Student: The target is an ATP/GTP-binding protein from Streptosporangiaceae.

Target sequence: MLLQQALGQVKPPAPRIATAPPRGKDGLVGLPHFFWAQRGQWRTINKRATSGPVWAEVTATPTTMVIRPGAGQATLTCKGPGTPYDPSVADQRDTCTYLFTRSSAGLPGAHYKVTVSVVWTAAWTGSDGAGGPLAPMTTSTTFPLRIAEGQALIQRSS

Starting minibinder: GEPVPLPISLLEAIEIRLWKDEDDPWEFIFKDGDREYRVRRLSDNQFLIIPSDGIPILFIIRNN

Backbone model:
């Protein structure tokens, strides 16, 4: 009963996702498409329910970010929130980058409907020293991304 | 023309300028080690790329 009360209070938010190229601008096939979660959301959530000296506490920790463009593109799993794109840094660490293999031109609306999910690892502890894992929790957001193709051709001047 | 590969960093530099839209001049120089590329925007989706040691390249972005 206290465990269920604490669990019901844990409400991981829908992820707020930024990208580079930014949403609303075209990406290119074969170039890295960067994804990252807003840093303020990537934090452990703790909730405790108490009845006198007895309590149960649920902890949920964001652990993975899953990029699912659909339409035949592979799913990518990133072990963290990604790193905000910074063009002044040559080799950014812990980035979450996706390489599209086909343009979105042939899809409805000329975009991928990209779903980004955050998987939360959950566990509980009790006042009596009991505890253990709980079923993971998942939150998601979906947004359109347009992916164009670039073509580079030698120009003969004669 | 024949297809030709371009450095990913050059393509990223072009993309970044497209994000800013009209903040940049219609032409810029991109350096990749000892090589230079002169990039001129011809239209919304076409760019002329002139390598310092090579034949001019037409770069076309398509998203039908």
């Amino acid at each position: 009963m206290l465990l269920q009360q604490a669990l019901g209070q844990v409400k991981p938010p829908a992820p707020r996702i930024a990208t580079a190229p930014p949403r609303g601008k075209d990406g290119l096939v074969g170039l890295p498409h960067f994804f990252w979660a807003q840093r303020g959301q990537w934090r452990t959530i703790n909730k405790r329910a108490t009845s006198g000296p007895v309590w149960a506490e649920v902890t949920a920790t964001p652990t993975t970010m899953v990029i699912r463009p659909g339409a035949g593109q592979a799913t990518l799993t990133c072990k963290g929130p990604g790193t905000p794109y910074d063009p002044s840094v040559a080799d950014q660490r812990d980035t979450c980058t996706y390489l599209f293999t086909r343009s979105s031109a042939g899809l409805p609306g000329a975009h991928y409907k990209v779903t980004v999910s955050v998987v939360w690892t959950a566990a509980w502890t009790g006042s009596d020293g009991a505890g253990g894992p709980l079923a993971p929790m998942t939150t998601s957001t979906t947004f359109p991304l347009r992916i164009a193709e670039g073509q580079a051709l030698i120009q003969r001047s004669s | 023309g024949e297809p030709v590969p371009l450095p990913i960093s050059l393509l990223e530099a072009i993309e970044i300028r497209l994000w800013k839209d009209e903040d940049d001049p219609w032409e810029f120089i991109f350096k990749d080690g000892d090589r230079e590329y002169r990039v001129r925007r011809l239209s919304d989706n076409q760019f002329l790329i002139i390598p310092s040691d090579g034949i001019p390249i037409l770069f076309i972005i398509r998203n039908n």

Every structure and outcome here comes from computer prediction, with nothing measured in a lab. What does I60P do to the binder?

Tutor: This variant is expected to be a much weaker binder. The binder's Ile60, in strand 4, makes a backbone hydrogen bond with target Gln151, and with proline no reliable complex emerges. Proline lacks an amide hydrogen and restricts the backbone, so it probably disrupts the pairing of the two strands.

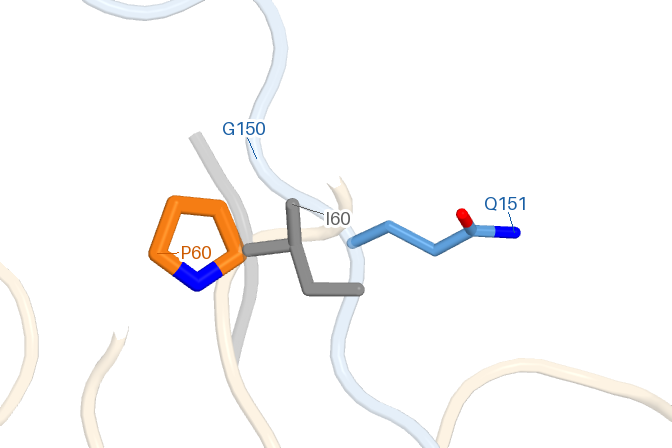
I60P is overlaid on the earlier pose, with the old side chain gray, the new one orange, and target Gly150 and Gln151 blue. Dashes in these pictures mark polar contacts in a single prediction; a bond that most other predictions lack is treated as absent in the text.

Student: What about I55L?

Tutor: A stronger binder is expected, and it becomes the incumbent. Isoleucine in this loop rests against target Ile154, while leucine also reaches Arg156, perhaps because it branches farther from the backbone. Elsewhere, binder Ile16 gains contact with target Tyr85.

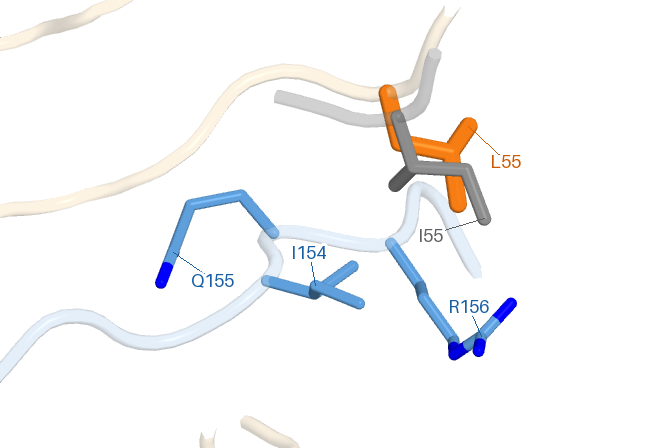
I55L is shown beside target Ile154, Gln155 and Arg156.

Student: How do I8F, L58T and F59Y fare together?

Tutor: They are expected to give a weaker binder. Phe8 adds target Pro32 to the Leu31 contact, Thr58 trades packing against target Gln155 for a hydrogen bond, and Tyr59 keeps the same neighbours. A more polar strand 4 may be the cost, but no substitution is isolated.

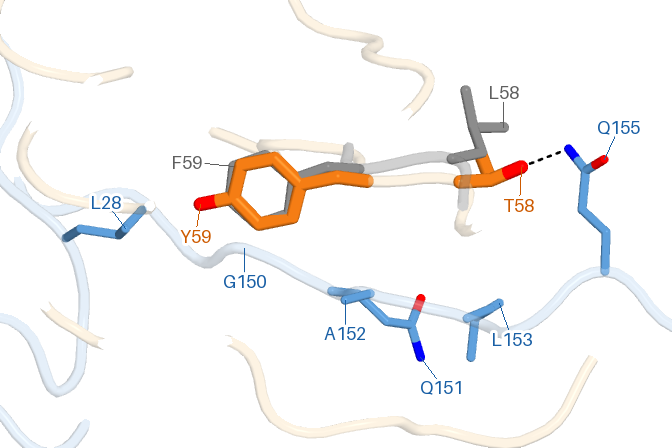
F59Y and L58T appear with target Leu28, Gly150 to Leu153, and Gln155.

Student: And L18V, P56Q and L58A?

Tutor: Expect a far weaker binder. In the incumbent, Leu18 grazes target Lys25, while Pro56 and Leu58 bond to the backbone of target Gln155 and Leu153. The variant cannot be placed reliably, possibly because it loses both proline's rigidity and leucine's bulk.

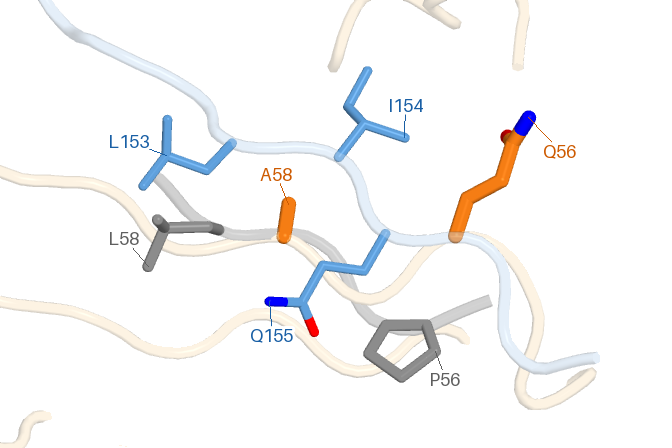
L58A and P56Q are drawn with target Leu153, Ile154 and Gln155.

Student: What happens with E2N and L55R?

Tutor: The prediction is a much weaker binder. Asn2 keeps the backbone bond to target Ile154 but loses the salt bridge to Arg156. Arg55 also leaves that arginine, and hydrogen-bonds to target Ser157. Removing a negative charge and adding a positive one plausibly suits Arg156 poorly.

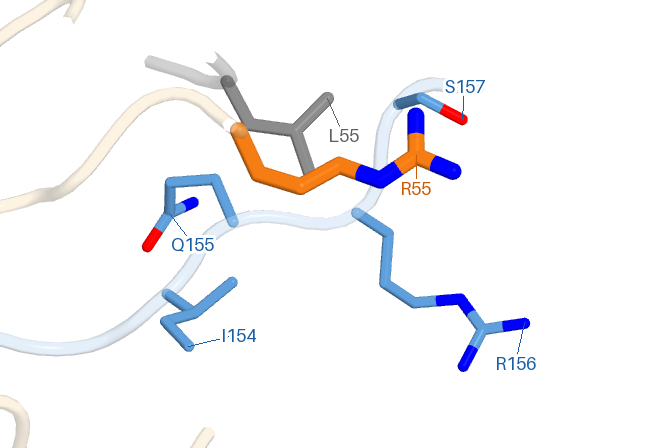
L55R is shown with target Ile154 through Ser157.

Student: What do E12Q and E15Q do?

Tutor: This variant is expected to be a stronger binder, and both substitutions carry forward. In helix 1, residue 12 still brushes target Leu31 and Pro32, and residue 15 still lies against target Pro21, so the contacts don't explain the gain. Neutral amides may be easier than charges to place beside these nonpolar residues.

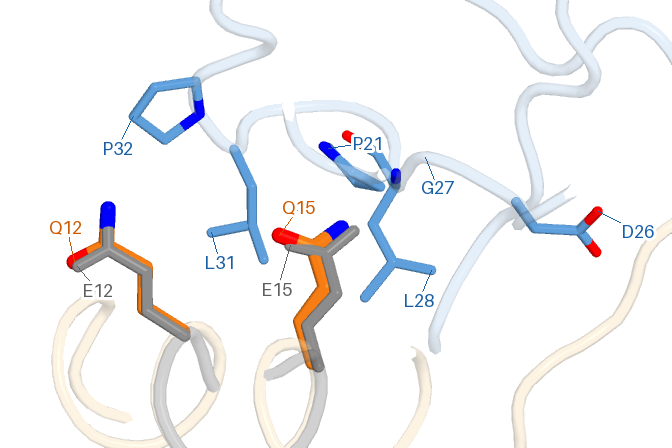
E15Q and E12Q appear near target Pro21, Leu28, Leu31 and Pro32.

Student: How about P3S, I8Y and I61D?

Tutor: A much weaker binder is expected. Ser3 and Tyr8 give up packing against target Leu153 and Leu31, respectively. Ile61 lies against target Leu28, whereas Asp61 sits close to target Asp26. Charge repulsion and lost nonpolar contact could both contribute.

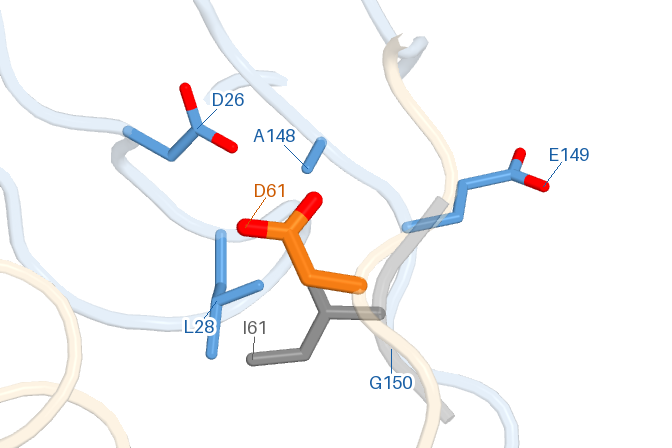
I61D is drawn with target Asp26, Leu28 and Ala148 to Gly150.

Student: And L58V, F59S and I61F?

Tutor: These are expected to make a far weaker binder, with no dependable bound arrangement. The incumbent's Phe59 covers target Gly150 to Ala152, flanked by Leu58 on target Gln155 and Ile61 on target Leu28. Losing that aromatic cover is a possible cause, though all three change at once.

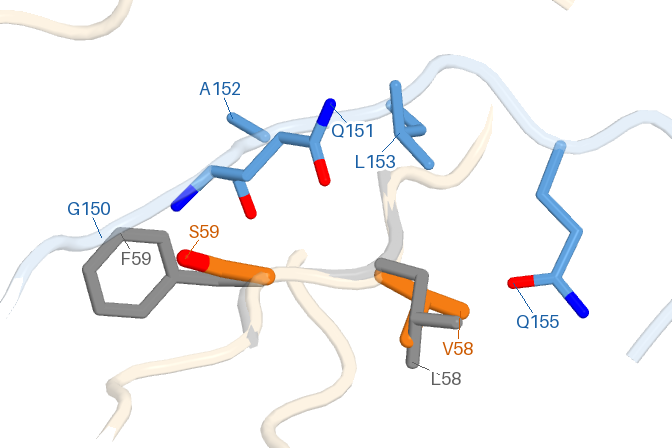
L58V and F59S are overlaid on the earlier pose beside target Gly150 to Leu153 and Gln155.

Student: What does I16D do?

Tutor: Predicted binding is about the same, so the incumbent stays. Aspartate keeps this helix position's contact with target Tyr85 and adds a hydrogen bond to it. That bond may only repay the cost of drawing a charge partly out of water.

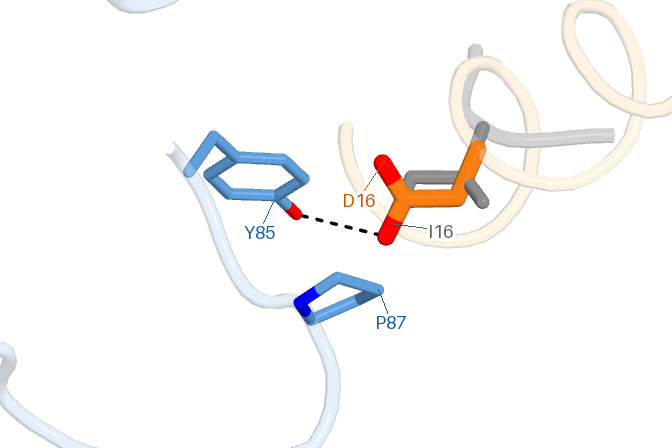
I16D is shown with target Tyr85 and Pro87.

Student: What about G1V, I8V and R62S?

Tutor: The expectation is a weaker binder. Val1 gains contact with target Leu153, but the shorter Val8 hardly reaches target Leu31. Ser62 retains the backbone bond to target Glu149 and loses the hydrogen bond to Gln151. The losses seem to outweigh the gain.

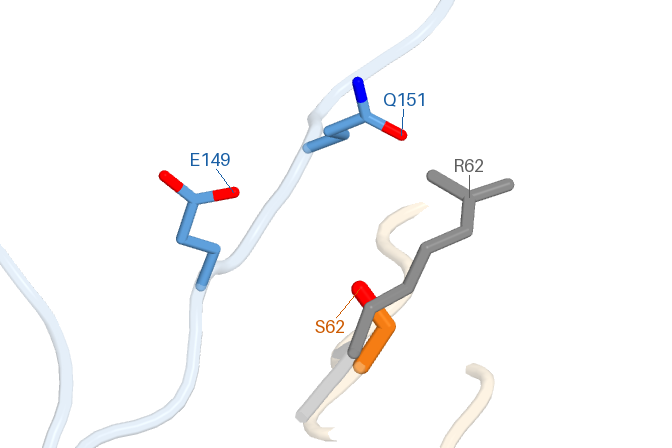
R62S appears beside target Glu149 and Gln151.

Student: And W19T?

Tutor: It is expected to be a weaker binder. Trp19 in helix 1 spreads over target Ala20, Pro21, Pro22, Lys25 and Tyr85. Threonine reaches only the prolines, which probably costs useful packing in this version of the helix.

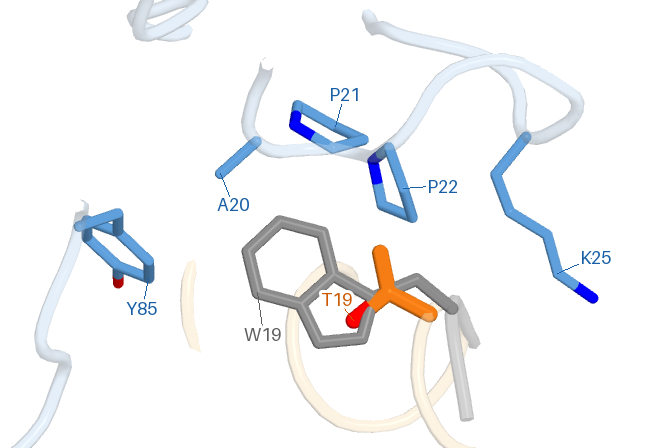
W19T is drawn with target Ala20 to Pro22, Lys25 and Tyr85.

Student: What comes of combining I16D, W19T and R35I?

Tutor: The combination is expected to be a stronger binder and becomes the incumbent. Asp16 hydrogen-bonds to target Tyr85, Thr19 keeps only target Pro22, and residue 35 in strand 2 has no persistent target contact before or after. Since I16D alone is neutral and W19T alone unfavorable, the contacts don't explain this. Ile35 might act through the binder's fold, or the substitutions may depend on each other.

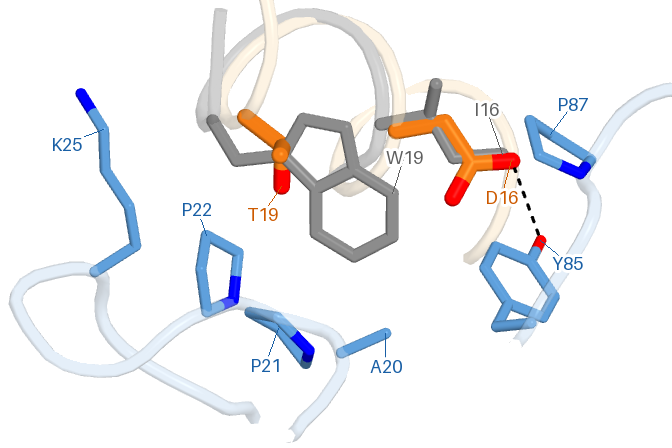
W19T and I16D appear with target Ala20 to Pro22, Lys25, Tyr85 and Pro87.

Student: How do D16R and L55I fare?

Tutor: Expect a much weaker binder. Arg16 hydrogen-bonds to target Tyr85 but no longer packs against it, and binder Thr19, Ile61 and Asn63 lose their packing too. Ile55 touches target Arg156 as well as Ile154, yet it undoes an earlier favorable substitution, so merely reaching Arg156 is unlikely to explain leucine's advantage.

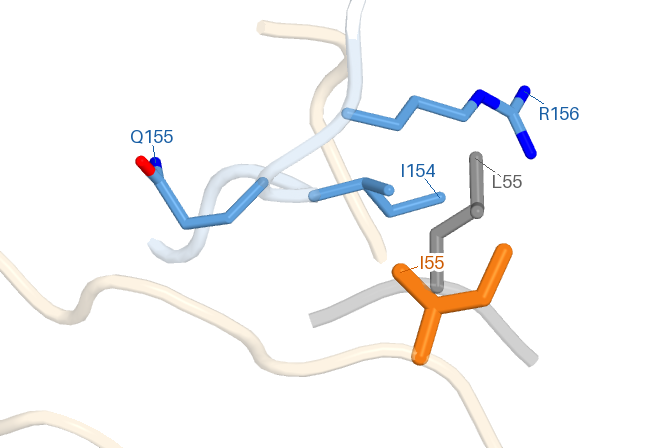
L55I is shown beside target Ile154, Gln155 and Arg156.

Student: What about D21L?

Tutor: It is expected to bind about equally well and is not kept. The loop's Asp21 only skims target Lys25, and leucine finds no lasting partner, suggesting a peripheral position. Binder Arg62 also loses its hydrogen bond to target Gln151 without evident cost.

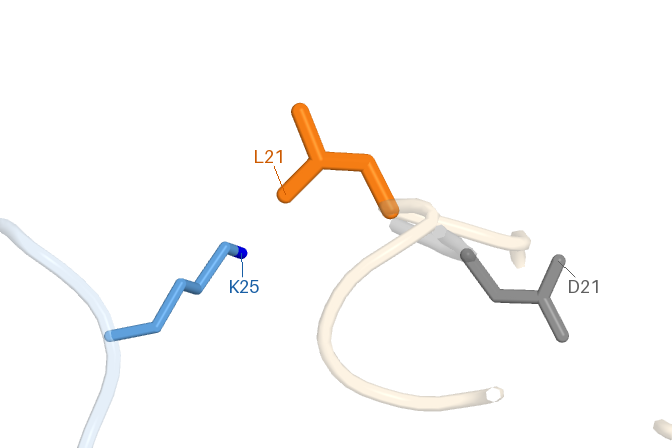
D21L is drawn with target Lys25.

Student: And L58F, I60Y and N63Y?

Tutor: Neither a stronger nor a weaker binder is expected, so the incumbent stands. Phe58 loses packing against target Gln155, Tyr60 adds packing and a hydrogen bond with target Gln151, and Tyr63 reaches target Asp26 as well as Ala148. The backbone bonds survive, and the side-chain changes may cancel out.

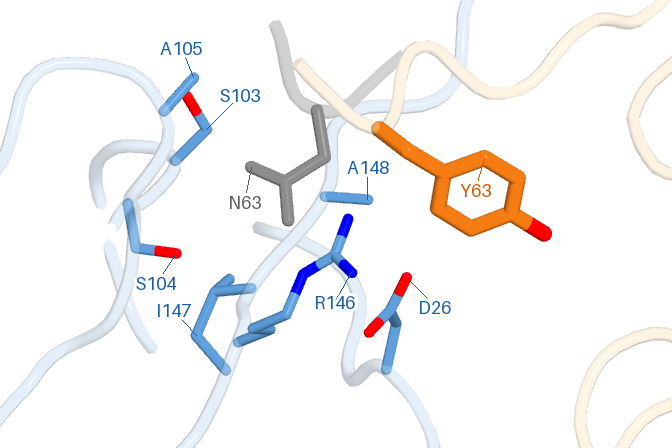
N63Y appears among target Asp26, Ser103 to Ala105, and Arg146 to Ala148.

Student: What do V4I, I8A and I57A do?

Tutor: They are expected to yield a weaker binder. Ile4 preserves valine's contacts, but Ala8 and Ala57 scarcely reach target Leu31 and Ala152, which the isoleucines pack against. Binder Glu2 also loses its salt bridge. The alanines probably leave the interface underfilled.

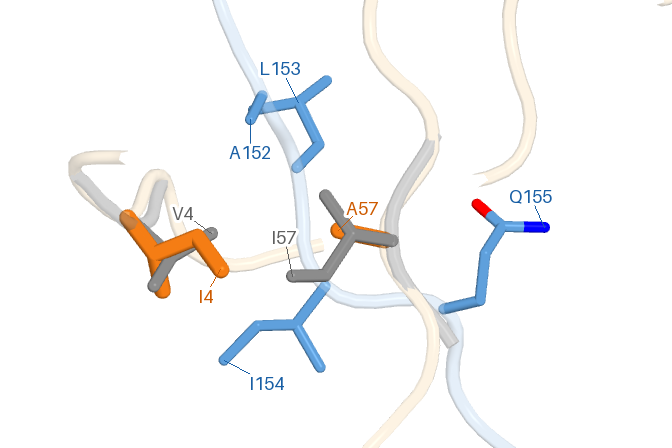
V4I and I57A are shown along target Ala152 to Gln155.

Student: How about L11F, P56K and R62W?

Tutor: A far weaker binder is predicted. Each position keeps its contacts, and Lys56 adds packing against target Gln155. However, binder Glu2 and Pro3 lose their hold on target Leu153, Ile154 and Arg156, so the larger side chains may indirectly displace the binder's N-terminal loop.

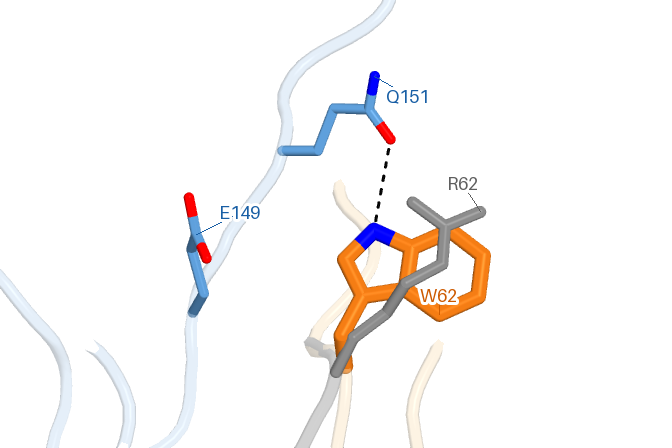
R62W is drawn beside target Glu149 and Gln151.

Student: And L6E with I60V?

Tutor: That pair is expected to make a much weaker binder. Val60 keeps the backbone bond to target Gln151, but Glu6 largely loses leucine's contact with target Ala152. Binder Glu2, Pro3 and Leu58 lose contacts too. A charge at this nonpolar spot may loosen the N-terminal loop, though valine could share the blame.

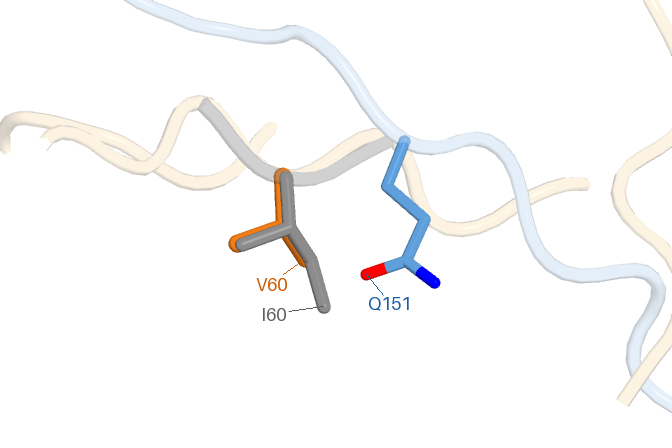
I60V is shown with target Gln151.

Student: What happens with P56T and N64W?

Tutor: The variant is expected to be a weaker binder. Thr56 retains the backbone bond to target Gln155, and Trp64 settles against target Ala105, which asparagine only grazes. These contacts don't account for the decline; proline's rigidity may be missed.

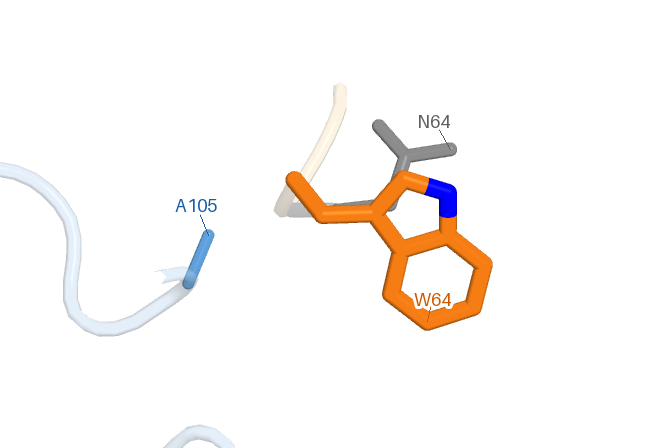
N64W appears beside target Ala105.

Student: Which design is best overall?

Tutor: The one carrying E12Q, E15Q, I16D, W19T, R35I and I55L. It is expected to be a much stronger binder than the start, and its interface is predicted with confidence.

Final sequence: GEPVPLPISLLQAIQDRLTKDEDDPWEFIFKDGDIEYRVRRLSDNQFLIIPSDGLPILFIIRNN

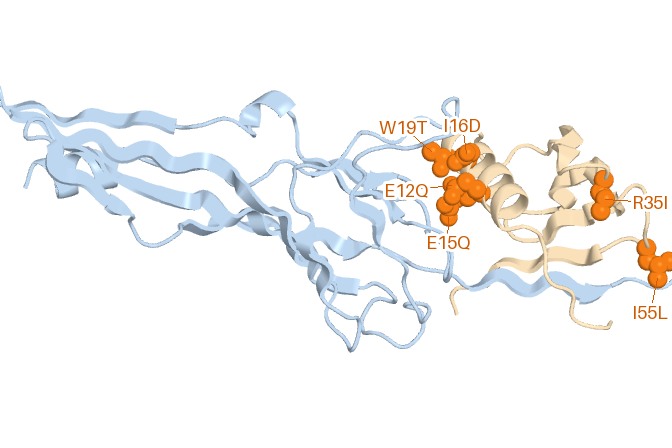
The final complex shows the target in pale blue and the binder in pale orange, with side chains that differ from the start as orange spheres.

Student: So what does this target want from a binder?

Tutor: The predictions favor backbone pairing along target Glu149 to Gln155, supplied by binder Pro56, Leu58, Ile60 and Arg62, together with Glu2 and Val4 of the N-terminal loop. Around it they favor nonpolar side chains: Leu6, Ile57 and Phe59 at target Ala152, Leu55 at target Ile154, and Ile61 at target Leu28. An acidic residue 2 complements target Arg156.

In the binder's helix, they favor Ile8 and Leu11 against target Leu31, and the glutamine pair at 12 and 15. Asp16 at target Tyr85 and Thr19 at target Pro22 show a benefit only when combined, alongside Ile35.

They disfavor proline at 60 most directly. Combined substitutions also suggest avoiding charges at 6, 55 and 61, small side chains at 8, 57 and 59, and replacement of Pro56. Variants that add a contact while loosening the N-terminal loop are predicted to bind more weakly, so judge each substitution across the whole interface.